Mutational analysis of a nanobody designed against molybdopterin converting factor subunit 1

The target was molybdopterin converting factor subunit 1 from Alteromonas, with the sequence: MQVSVQFFAQLREQLGCQRVRIEVTDPASMKDVKDALARHFPDQADVFDSPLLMACNQQLVDGSHQVNASDELALFPPVTGG

The starting nanobody, numbered sequentially along its chain, was: EVQLVESGGGQVETGGSLRLSCQASGSLEHLIFMAWFRQRPGKEREFVATIMIKTGRLTYGSSVKGRFTISRDNAKSTVYLQMNSLKPEDTAVYYCYAVDEDSASWGQGTQVTVSS

A model of the two together, with the target as the first chain:
């Protein structure tokens, strides 16, 4: 299935794009989406190993959350550090 | 980049209440969400509450649901955290966090101490 992922804030600038459509194997979790994004952006793969904030349909979720092809997925910079 | 200033922390007895404020440097309408996180002594920063700006949708951490309420005042560019029925376990530095399309920003934090 194909999913659309939007990137925000410093993450968007680091990746150099606002949105990507990627293929994931159904059934898929948000972690599976992150793994697919790491393959799509091989030069920034380490970004997707960090504890990014993730949203599905305007609700913050964790990596175990199951996704559907129609879901609105968003990633934000990690909450660690500071 | 959005600047955030927290206030309202302090010391309170178990069962008491505090209201934290987080004032943003610009209009809230440009933000995607604002959130509260906290860092308890010796622990990692943990999620407390969030408000999605466009929809008004609220989310709470399981340890605070039913006791804490996040709200906003767009005219004052401020997000609040009303904390009721406070417990010693709620002792932490509370951080405001805001995300817009271009940046994510943290406040400096405000200390909340709940005594027995």
């Amino acid at each position: 299935m194909q999913v659309s992922v939007q990137f925000f804030a410093q993450l968007r600038e680091q990746l150099g794009c606002q949105r990507v459509r990627i293929e994931v194997t159904d059934p898929a979790s948000m972690k599976d989406v992150k793994d697919a994004l790491a393959r799509h952006f091989p030069d920034q793969a380490d970004v997707f190993d960090s504890p990014l904030l993730m949203a599905c349909n305007q609700q913050l979720v964790d990596g175990s959350h199951q996704v559907n092809a129609s879901d609105e997925l968003a990633l934000f910079p990690p909450v660690t550090g500071g | 980049e959005v600047q955030l200033v927290e206030s309202g922390g302090g010391q309170v007895e178990t069962g008491g209440s505090l209201r934290l404020s987080c004032q943003a440097s610009g209009s809230l309408e440009h933000l995607i969400f604002m959130a509260w996180f906290r860092q308890r002594p010796g622990k990692e920063r943990e999620f407390v509450a969030t408000i999605m700006i466009k929809t008004g949708r609220l989310t709470y951490g399981s340890s605070v649901k039913g006791r804490f309420t996040i709200s906003r005042d767009n005219a004052k560019s401020t997000v609040y955290l009303q904390m009721n029925s406070l417990k010693p376990e709620d002792t932490a530095v509370y951080y405001c966090y805001a995300v817009d399309e271009d940046s994510a920003s943290w406040g400096q934090g405000t200390q909340v101490t709940v005594s027995s």

Every structure and binding outcome described here was computed, and none was measured.

The first candidate carried Asp100Met + Ser103Arg in CDR3 and was predicted to bind about as well as the starting design. Binder position 100 only grazed target Phe8 and Ala9, and position 103 only grazed target Ala9 and Gln10, both before and after mutation. The longer side chains thus found no new partners, while the salt bridge from binder Asp102 to target Arg12 disappeared. The starting sequence remained the working design.

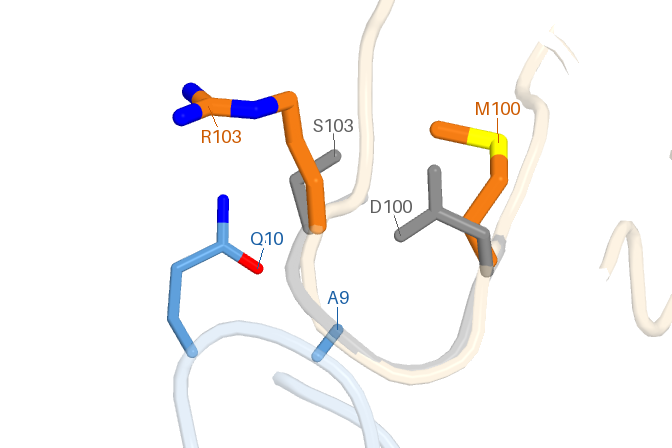
Asp100Met + Ser103Arg near target Ala9 and Gln10, with old side chains in gray, new ones in orange and target residues in blue. Each close-up shows one of several predicted models, with close polar atoms joined by dashes; the text counts only contacts that most of the models share.

Leu58Tyr, in CDR2, was evaluated next, and the modelled binding was about as strong as that of the working design. Neither leucine nor tyrosine made steady contact with the target. Elsewhere, binder Thr55 lost its hydrogen bond to target Gln58, and binder Glu101 its salt bridge to target Arg12, without an evident cost. The mutation was not retained.

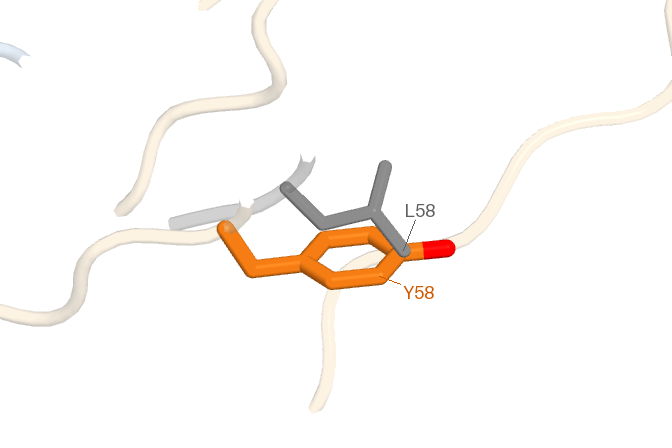
Leu58Tyr, with no target residue close enough to be drawn.

The predicted affinity of the CDR2 candidate Arg57Leu + Leu58Val came out roughly even with the working design. Binder Arg57 had hydrogen-bonded to the backbone of target Asn57 and rested against target Gln58, whereas leucine lay against target Gln59. Valine at binder position 58 had no more lasting contact than its predecessor. The arginine therefore seemed dispensable, perhaps because new packing offset the lost bond. Neither mutation was kept.

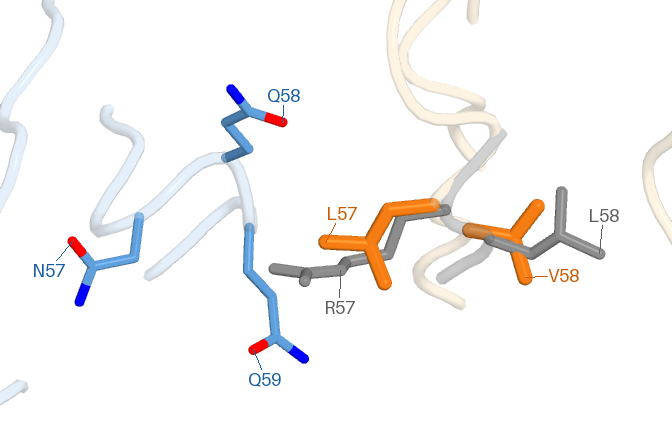
Arg57Leu + Leu58Val beside target Asn57, Gln58 and Gln59.

The binder was then altered by Met52Phe in CDR2, which tightened its predicted grip. Both residues packed against target Gln58, and the only other change was that binder Phe33 ceased to pack against target Leu53. The contacts alone did not explain the gain, although a flat, rigid ring may fit this surface more closely than a flexible methionine and lose less freedom on binding. This candidate became the working design.

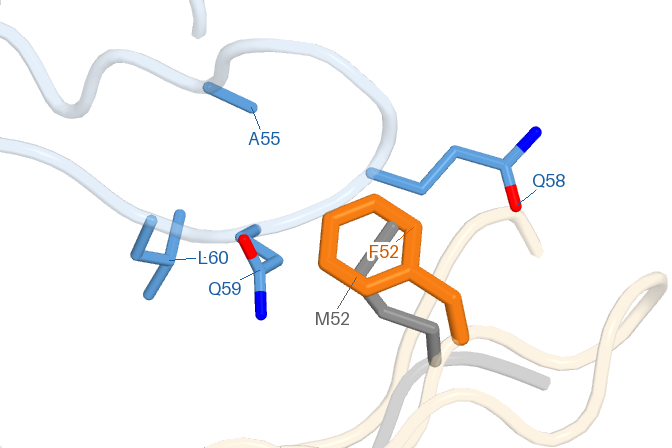
Met52Phe among target Ala55, Gln58, Gln59 and Leu60.

Thr50Arg, also in CDR2, was expected to make binding much weaker. The small threonine had sat against target Leu60, but with arginine the nanobody could not be placed reliably on the target. A long, charged side chain probably could not be accommodated against this hydrophobic residue, where it would have lost water without gaining a counter-charge. Thr50 stayed.

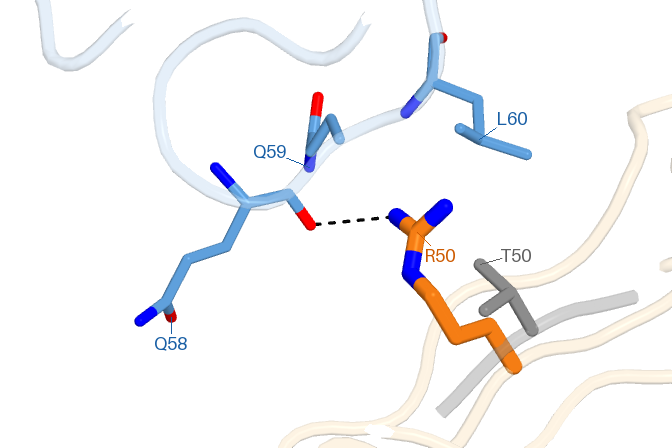
Thr50Arg near target Gln58, Gln59 and Leu60.

For Asp102Ile in CDR3, the computed verdict was that it made little difference. Aspartate had formed a salt bridge with target Arg12, while isoleucine merely brushed target Ala9, Gln10 and Arg12. The bridge apparently contributed little, as is common for ion pairs exposed to water, and the neighbouring binder Glu101 offered a second acid. The working design was unchanged.

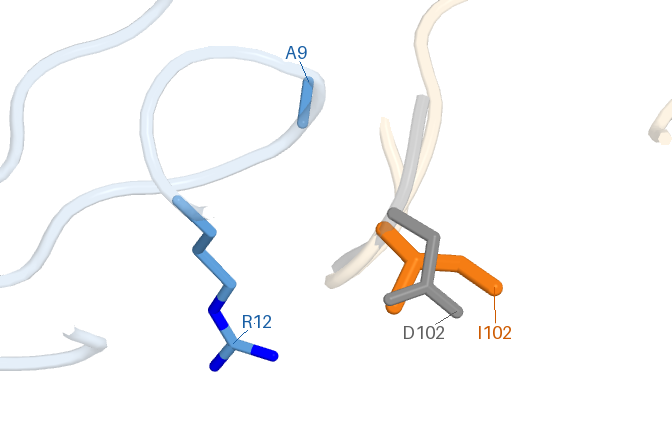
Asp102Ile beside target Ala9 and Arg12.

The candidate Phe33Ile + Phe52Asn was probably a far weaker binder than the working design. Phe33 in CDR1 had packed against target Phe76, and Phe52 in CDR2 against target Gln58. With both rings replaced, no dependable model of the complex emerged. The loss of broad aromatic surfaces was a plausible cause, but it could not be apportioned between the two positions. Both phenylalanines were kept.

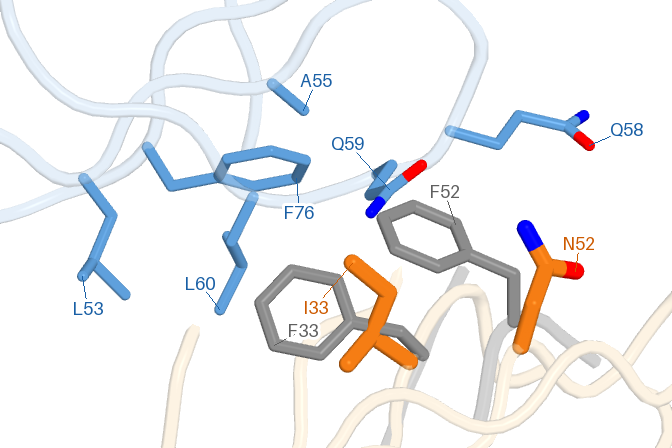
Phe33Ile + Phe52Asn with target Leu53, Ala55, Gln58, Gln59, Leu60 and Phe76.

Phe52Leu was evaluated on its own and was predicted to bind much more weakly. Where phenylalanine had rested on target Gln58, leucine left the binding orientation uncertain. Since the starting methionine had supported a complex, hydrophobicity alone appeared insufficient. Leucine, shorter and branched, may lack the reach or shape that this site requires. It was discarded.

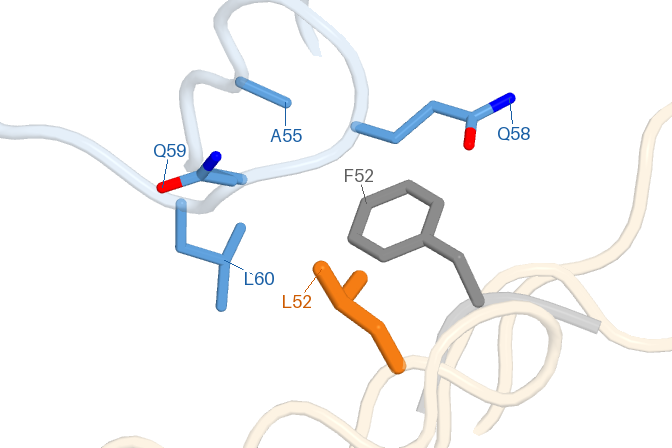
Phe52Leu near target Ala55, Gln58, Gln59 and Leu60.

The modelled affinity of Phe52Tyr came out level with the working design. Tyrosine preserved the ring and its packing against target Gln58, and its hydroxyl gained no hydrogen bond to the target. This supported the view that the shape of the ring was what suited the position. Phe52 remained in place.

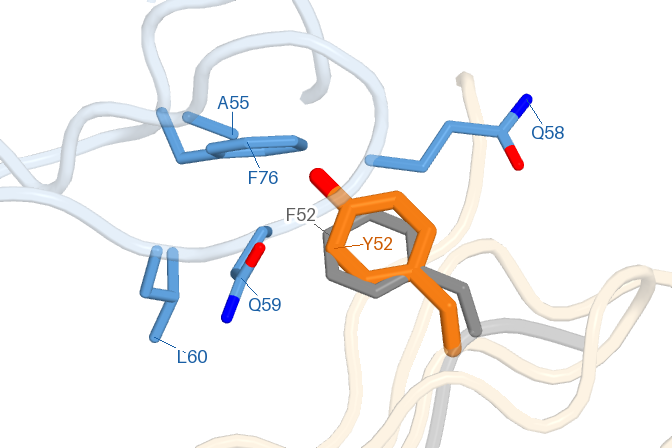
Phe52Tyr among target Ala55, Gln58, Gln59, Leu60 and Phe76.

Introducing Thr55Leu into CDR2 strengthened the predicted hold on the target. Threonine had packed against target Gln58 and hydrogen-bonded to it. Leucine maintained the packing and bonded to the same residue through its own backbone, while the backbone of binder Leu58 gained a hydrogen bond to target Gln59. The hydroxyl was thus unnecessary, and leucine may have let the loop settle so that its main chain met both glutamines. The mutation entered the working design.

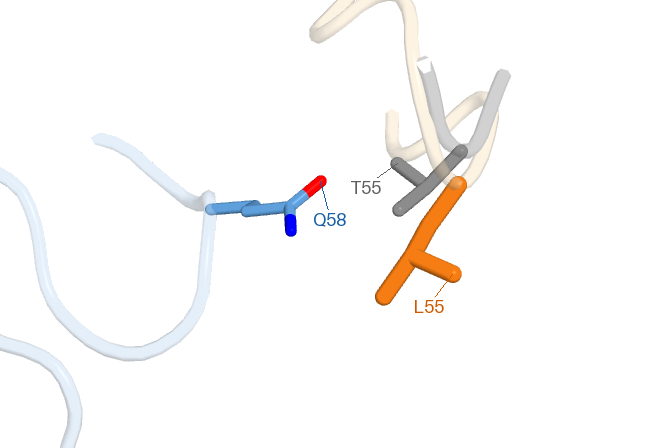
Thr55Leu against target Gln58.

There was reason to expect that Glu101Asp, in CDR3, would leave binding essentially unchanged. Both acids formed a salt bridge with target Arg12 and a backbone-to-backbone hydrogen bond with target Ala9. The shorter aspartate gave up packing against target Phe8, but packed against Arg12 and added a hydrogen bond to it from the binder backbone. These exchanges seemed to cancel, and the candidate was not adopted.

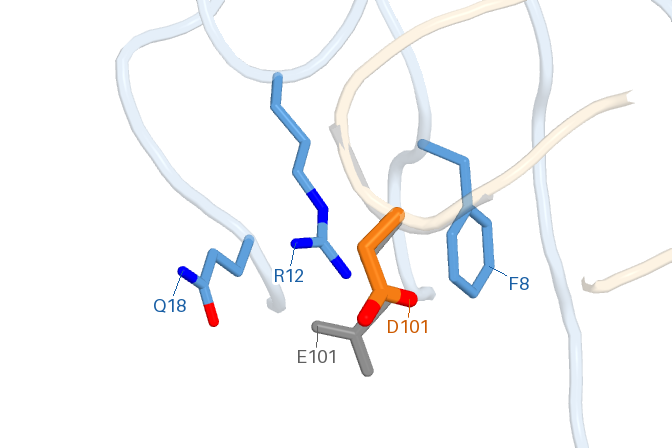
Glu101Asp with target Phe8, Arg12 and Gln18.

Ser103Gly, in the same loop, was predicted to be detrimental. Serine and glycine each made only glancing contact with target Ala9 and Gln10, so the local contacts did not account for the result. The backbone hydrogen bond from binder Leu55 to target Gln58 was lost in another loop. Glycine may have made CDR3 more flexible and the whole binder less well seated, and serine was retained.

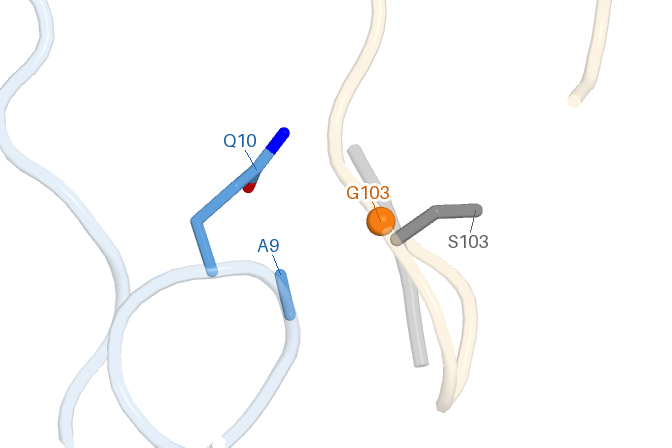
Ser103Gly beside target Ala9 and Gln10.

Relative to the working design, the CDR2 candidate Lys54Leu + Arg57Trp was probably much the weaker binder. Lys54 had only skimmed target Gln58, while Arg57 had bonded to the backbone of target Asn57 and packed against target Gln58 and Gln59. The mutant yielded no trustworthy binding arrangement. Leucine had earlier been tolerated at binder position 57, so the bulk of tryptophan or the pairing of two hydrophobic residues at this polar loop seemed likelier causes than the loss of arginine. Neither was carried forward.

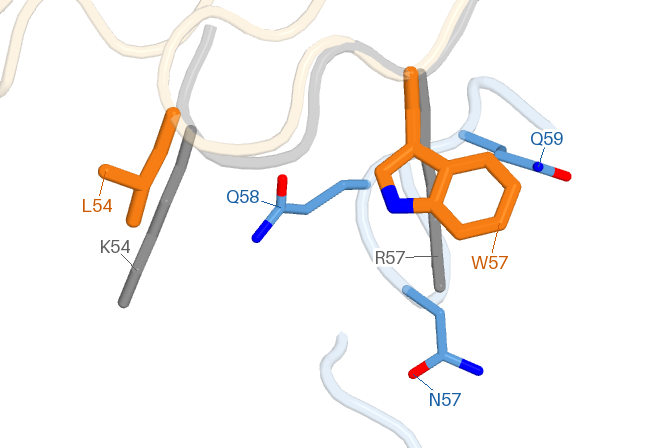
Lys54Leu + Arg57Trp near target Asn57, Gln58 and Gln59.

Evaluation of Asp100Asn + Ser103Gly in CDR3 gave weaker predicted binding. Asparagine, like aspartate, lay at the fringe of target Phe8 and Ala9, and glycine kept a faint contact with target Ala9 but none with Gln10. Because Ser103Gly had been unfavourable alone, it could have explained this result too, and the asparagine did not rescue it. The working design stood.

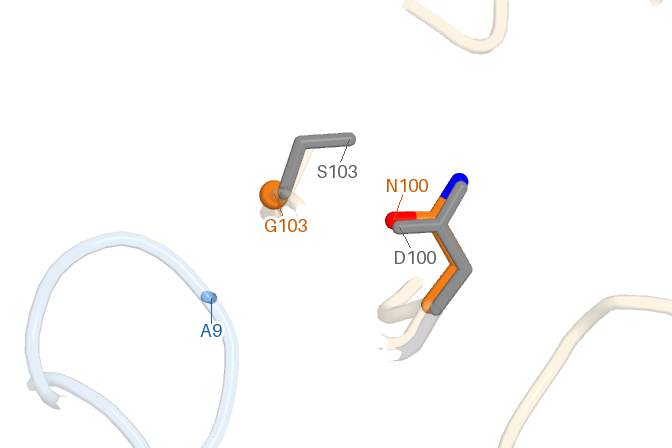
Asp100Asn + Ser103Gly near target Ala9.

Phe52Leu was examined again, now with Leu55 present, and its computed affinity came out far behind. In this working design, binder Phe52 packed against target Ala55, Gln58, Gln59, Leu60 and Phe76, bridging the glutamine loop and the hydrophobic surface beside it. With leucine, the position of the nanobody was again unresolved. The repetition reinforced the inference that leucine could not fill this site, and the ring was kept.

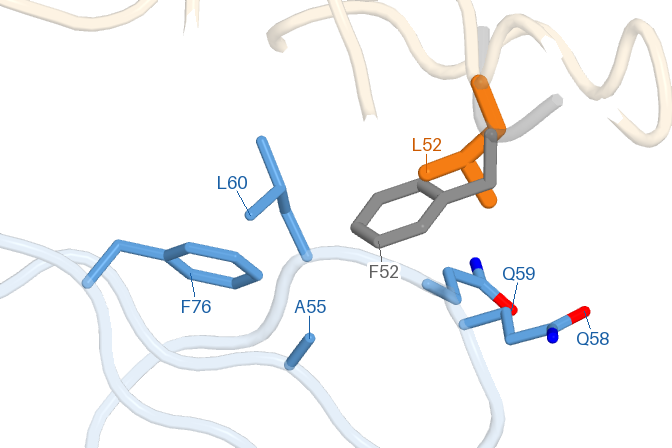
Phe52Leu among target Ala55, Gln58, Gln59, Leu60 and Phe76.

The binder was next altered by Ile32Leu + Leu55Ile, in CDR1 and CDR2 respectively, and its modelled grip loosened. Ile32 had packed against target Phe8 and Phe76, but leucine reached only Phe8. Ile55 still lay against target Gln58 but lacked the backbone hydrogen bond. Binder Leu58 also lost its bond to target Gln59, binder Phe52 its packing on target Ala55, and binder Arg57 its packing on target Gln58, although binder Ala104 gained packing on target Pro77. Side-chain branching evidently could matter even between isomers, but neither mutation could be blamed individually. Both were dropped.

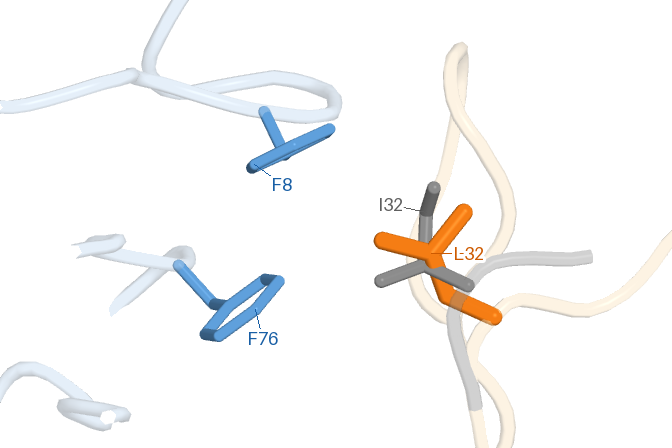
The Ile32Leu mutation beside target Phe8 and Phe76.

Lys54Glu + Arg57Asn, in CDR2, was expected to make binding stronger. Glutamate formed a hydrogen bond with target Gln58, which lysine had scarcely touched. The new binder Asn57 gave up the arginine's packing but bonded to the backbone of both target Asn57 and Gln58. Shorter polar groups plausibly matched the amides of this loop better than two long basic side chains, though the separate contributions were unknown. The pair was incorporated into the working design.

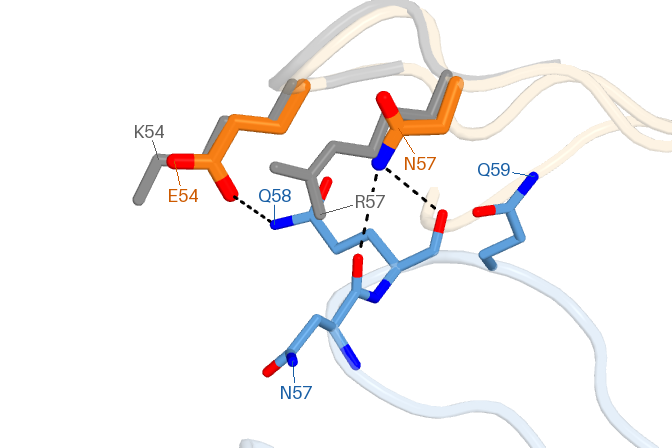
Lys54Glu + Arg57Asn with target Asn57, Gln58 and Gln59.

The CDR3 candidate Glu101Asp + Ala104Asp was judged beneficial for predicted binding. As before, Asp101 kept the backbone bond to target Ala9 and the salt bridge to target Arg12, and exchanged packing on target Phe8 for packing and a backbone hydrogen bond at Arg12. Asp104 packed against target Ala9, whereas alanine had only brushed Ala9 and Gln10. Glu101Asp alone had been neutral in an earlier background, which hinted at a role for Asp104 or for the combination, but Ala104Asp was never examined singly. Both mutations joined the working design.

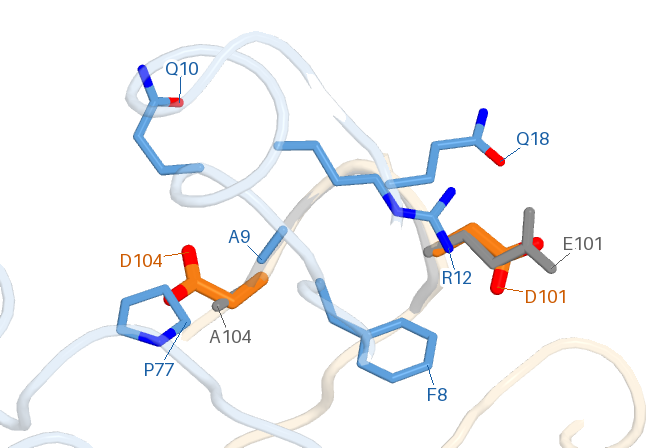
Glu101Asp + Ala104Asp with target Phe8, Ala9, Gln10, Arg12, Gln18 and Pro77.

The candidate Glu54Leu, in CDR2, was probably a weaker binder than the working design. Glutamate had hydrogen-bonded to target Gln58, while leucine, which has no polar side-chain atoms, made only marginal contact with it. This single mutation suggested that the hydrogen bond was useful, and Glu54 was retained.

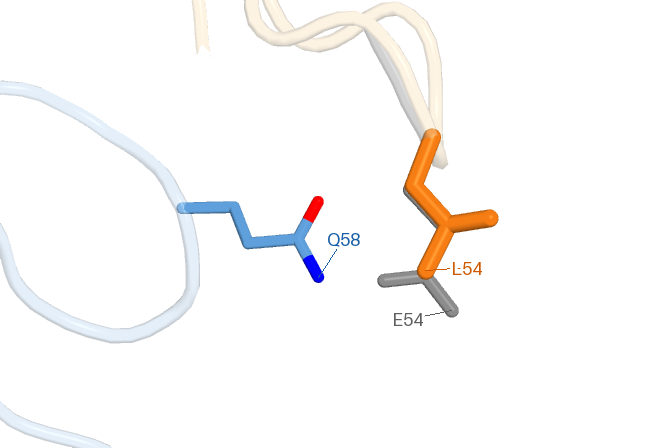
Glu54Leu beside target Gln58.

The best design overall therefore carried Met52Phe + Lys54Glu + Thr55Leu + Arg57Asn + Glu101Asp + Ala104Asp. It was predicted to bind far better than the starting nanobody, with a confidently modelled interface, and its sequence was: EVQLVESGGGQVETGGSLRLSCQASGSLEHLIFMAWFRQRPGKEREFVATIFIELGNLTYGSSVKGRFTISRDNAKSTVYLQMNSLKPEDTAVYYCYAVDDDSDSWGQGTQVTVSS

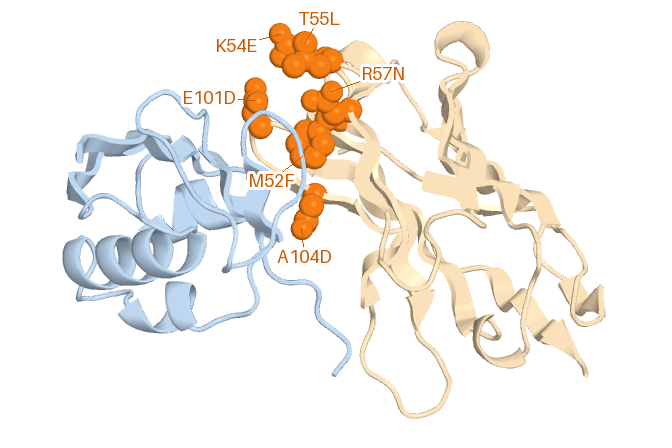
The final complex, with the target in pale blue, the binder in pale orange and the side chains that differ from the start as orange spheres.

Taken together, the predictions favoured a binder that covered the target's hydrophobic surface with closely fitting side chains. Binder Ile32, Phe33 and Val99 met target Phe76, with Ile32 also reaching target Phe8. Binder Phe47, Thr50 and Thr59 lay against target Leu60, while Phe37, Arg45, Tyr97 and Trp106 between them covered target Leu53 and Val79, although most of these positions were never varied. Binder position 52 was best served by an aromatic ring, either phenylalanine or tyrosine, and position 50 by the small threonine rather than arginine.

At the target loop from Asn57 to Gln59, the models favoured hydrogen bonding, supplied by binder Glu54 and Asn57 and by the backbones of binder Leu55 and Leu58, with leucine preferred to threonine at position 55. Near target Ala9 and Arg12, they favoured an acidic CDR3 in which Asp101 held both residues, accompanied by Asp104, while the salt bridge from Asp102 appeared expendable. The predictions argued against leucine at binder positions 52 and 54, arginine at 50 and glycine at 103. They also disfavoured the combinations Phe33Ile + Phe52Asn, Lys54Leu + Arg57Trp and Ile32Leu + Leu55Ile.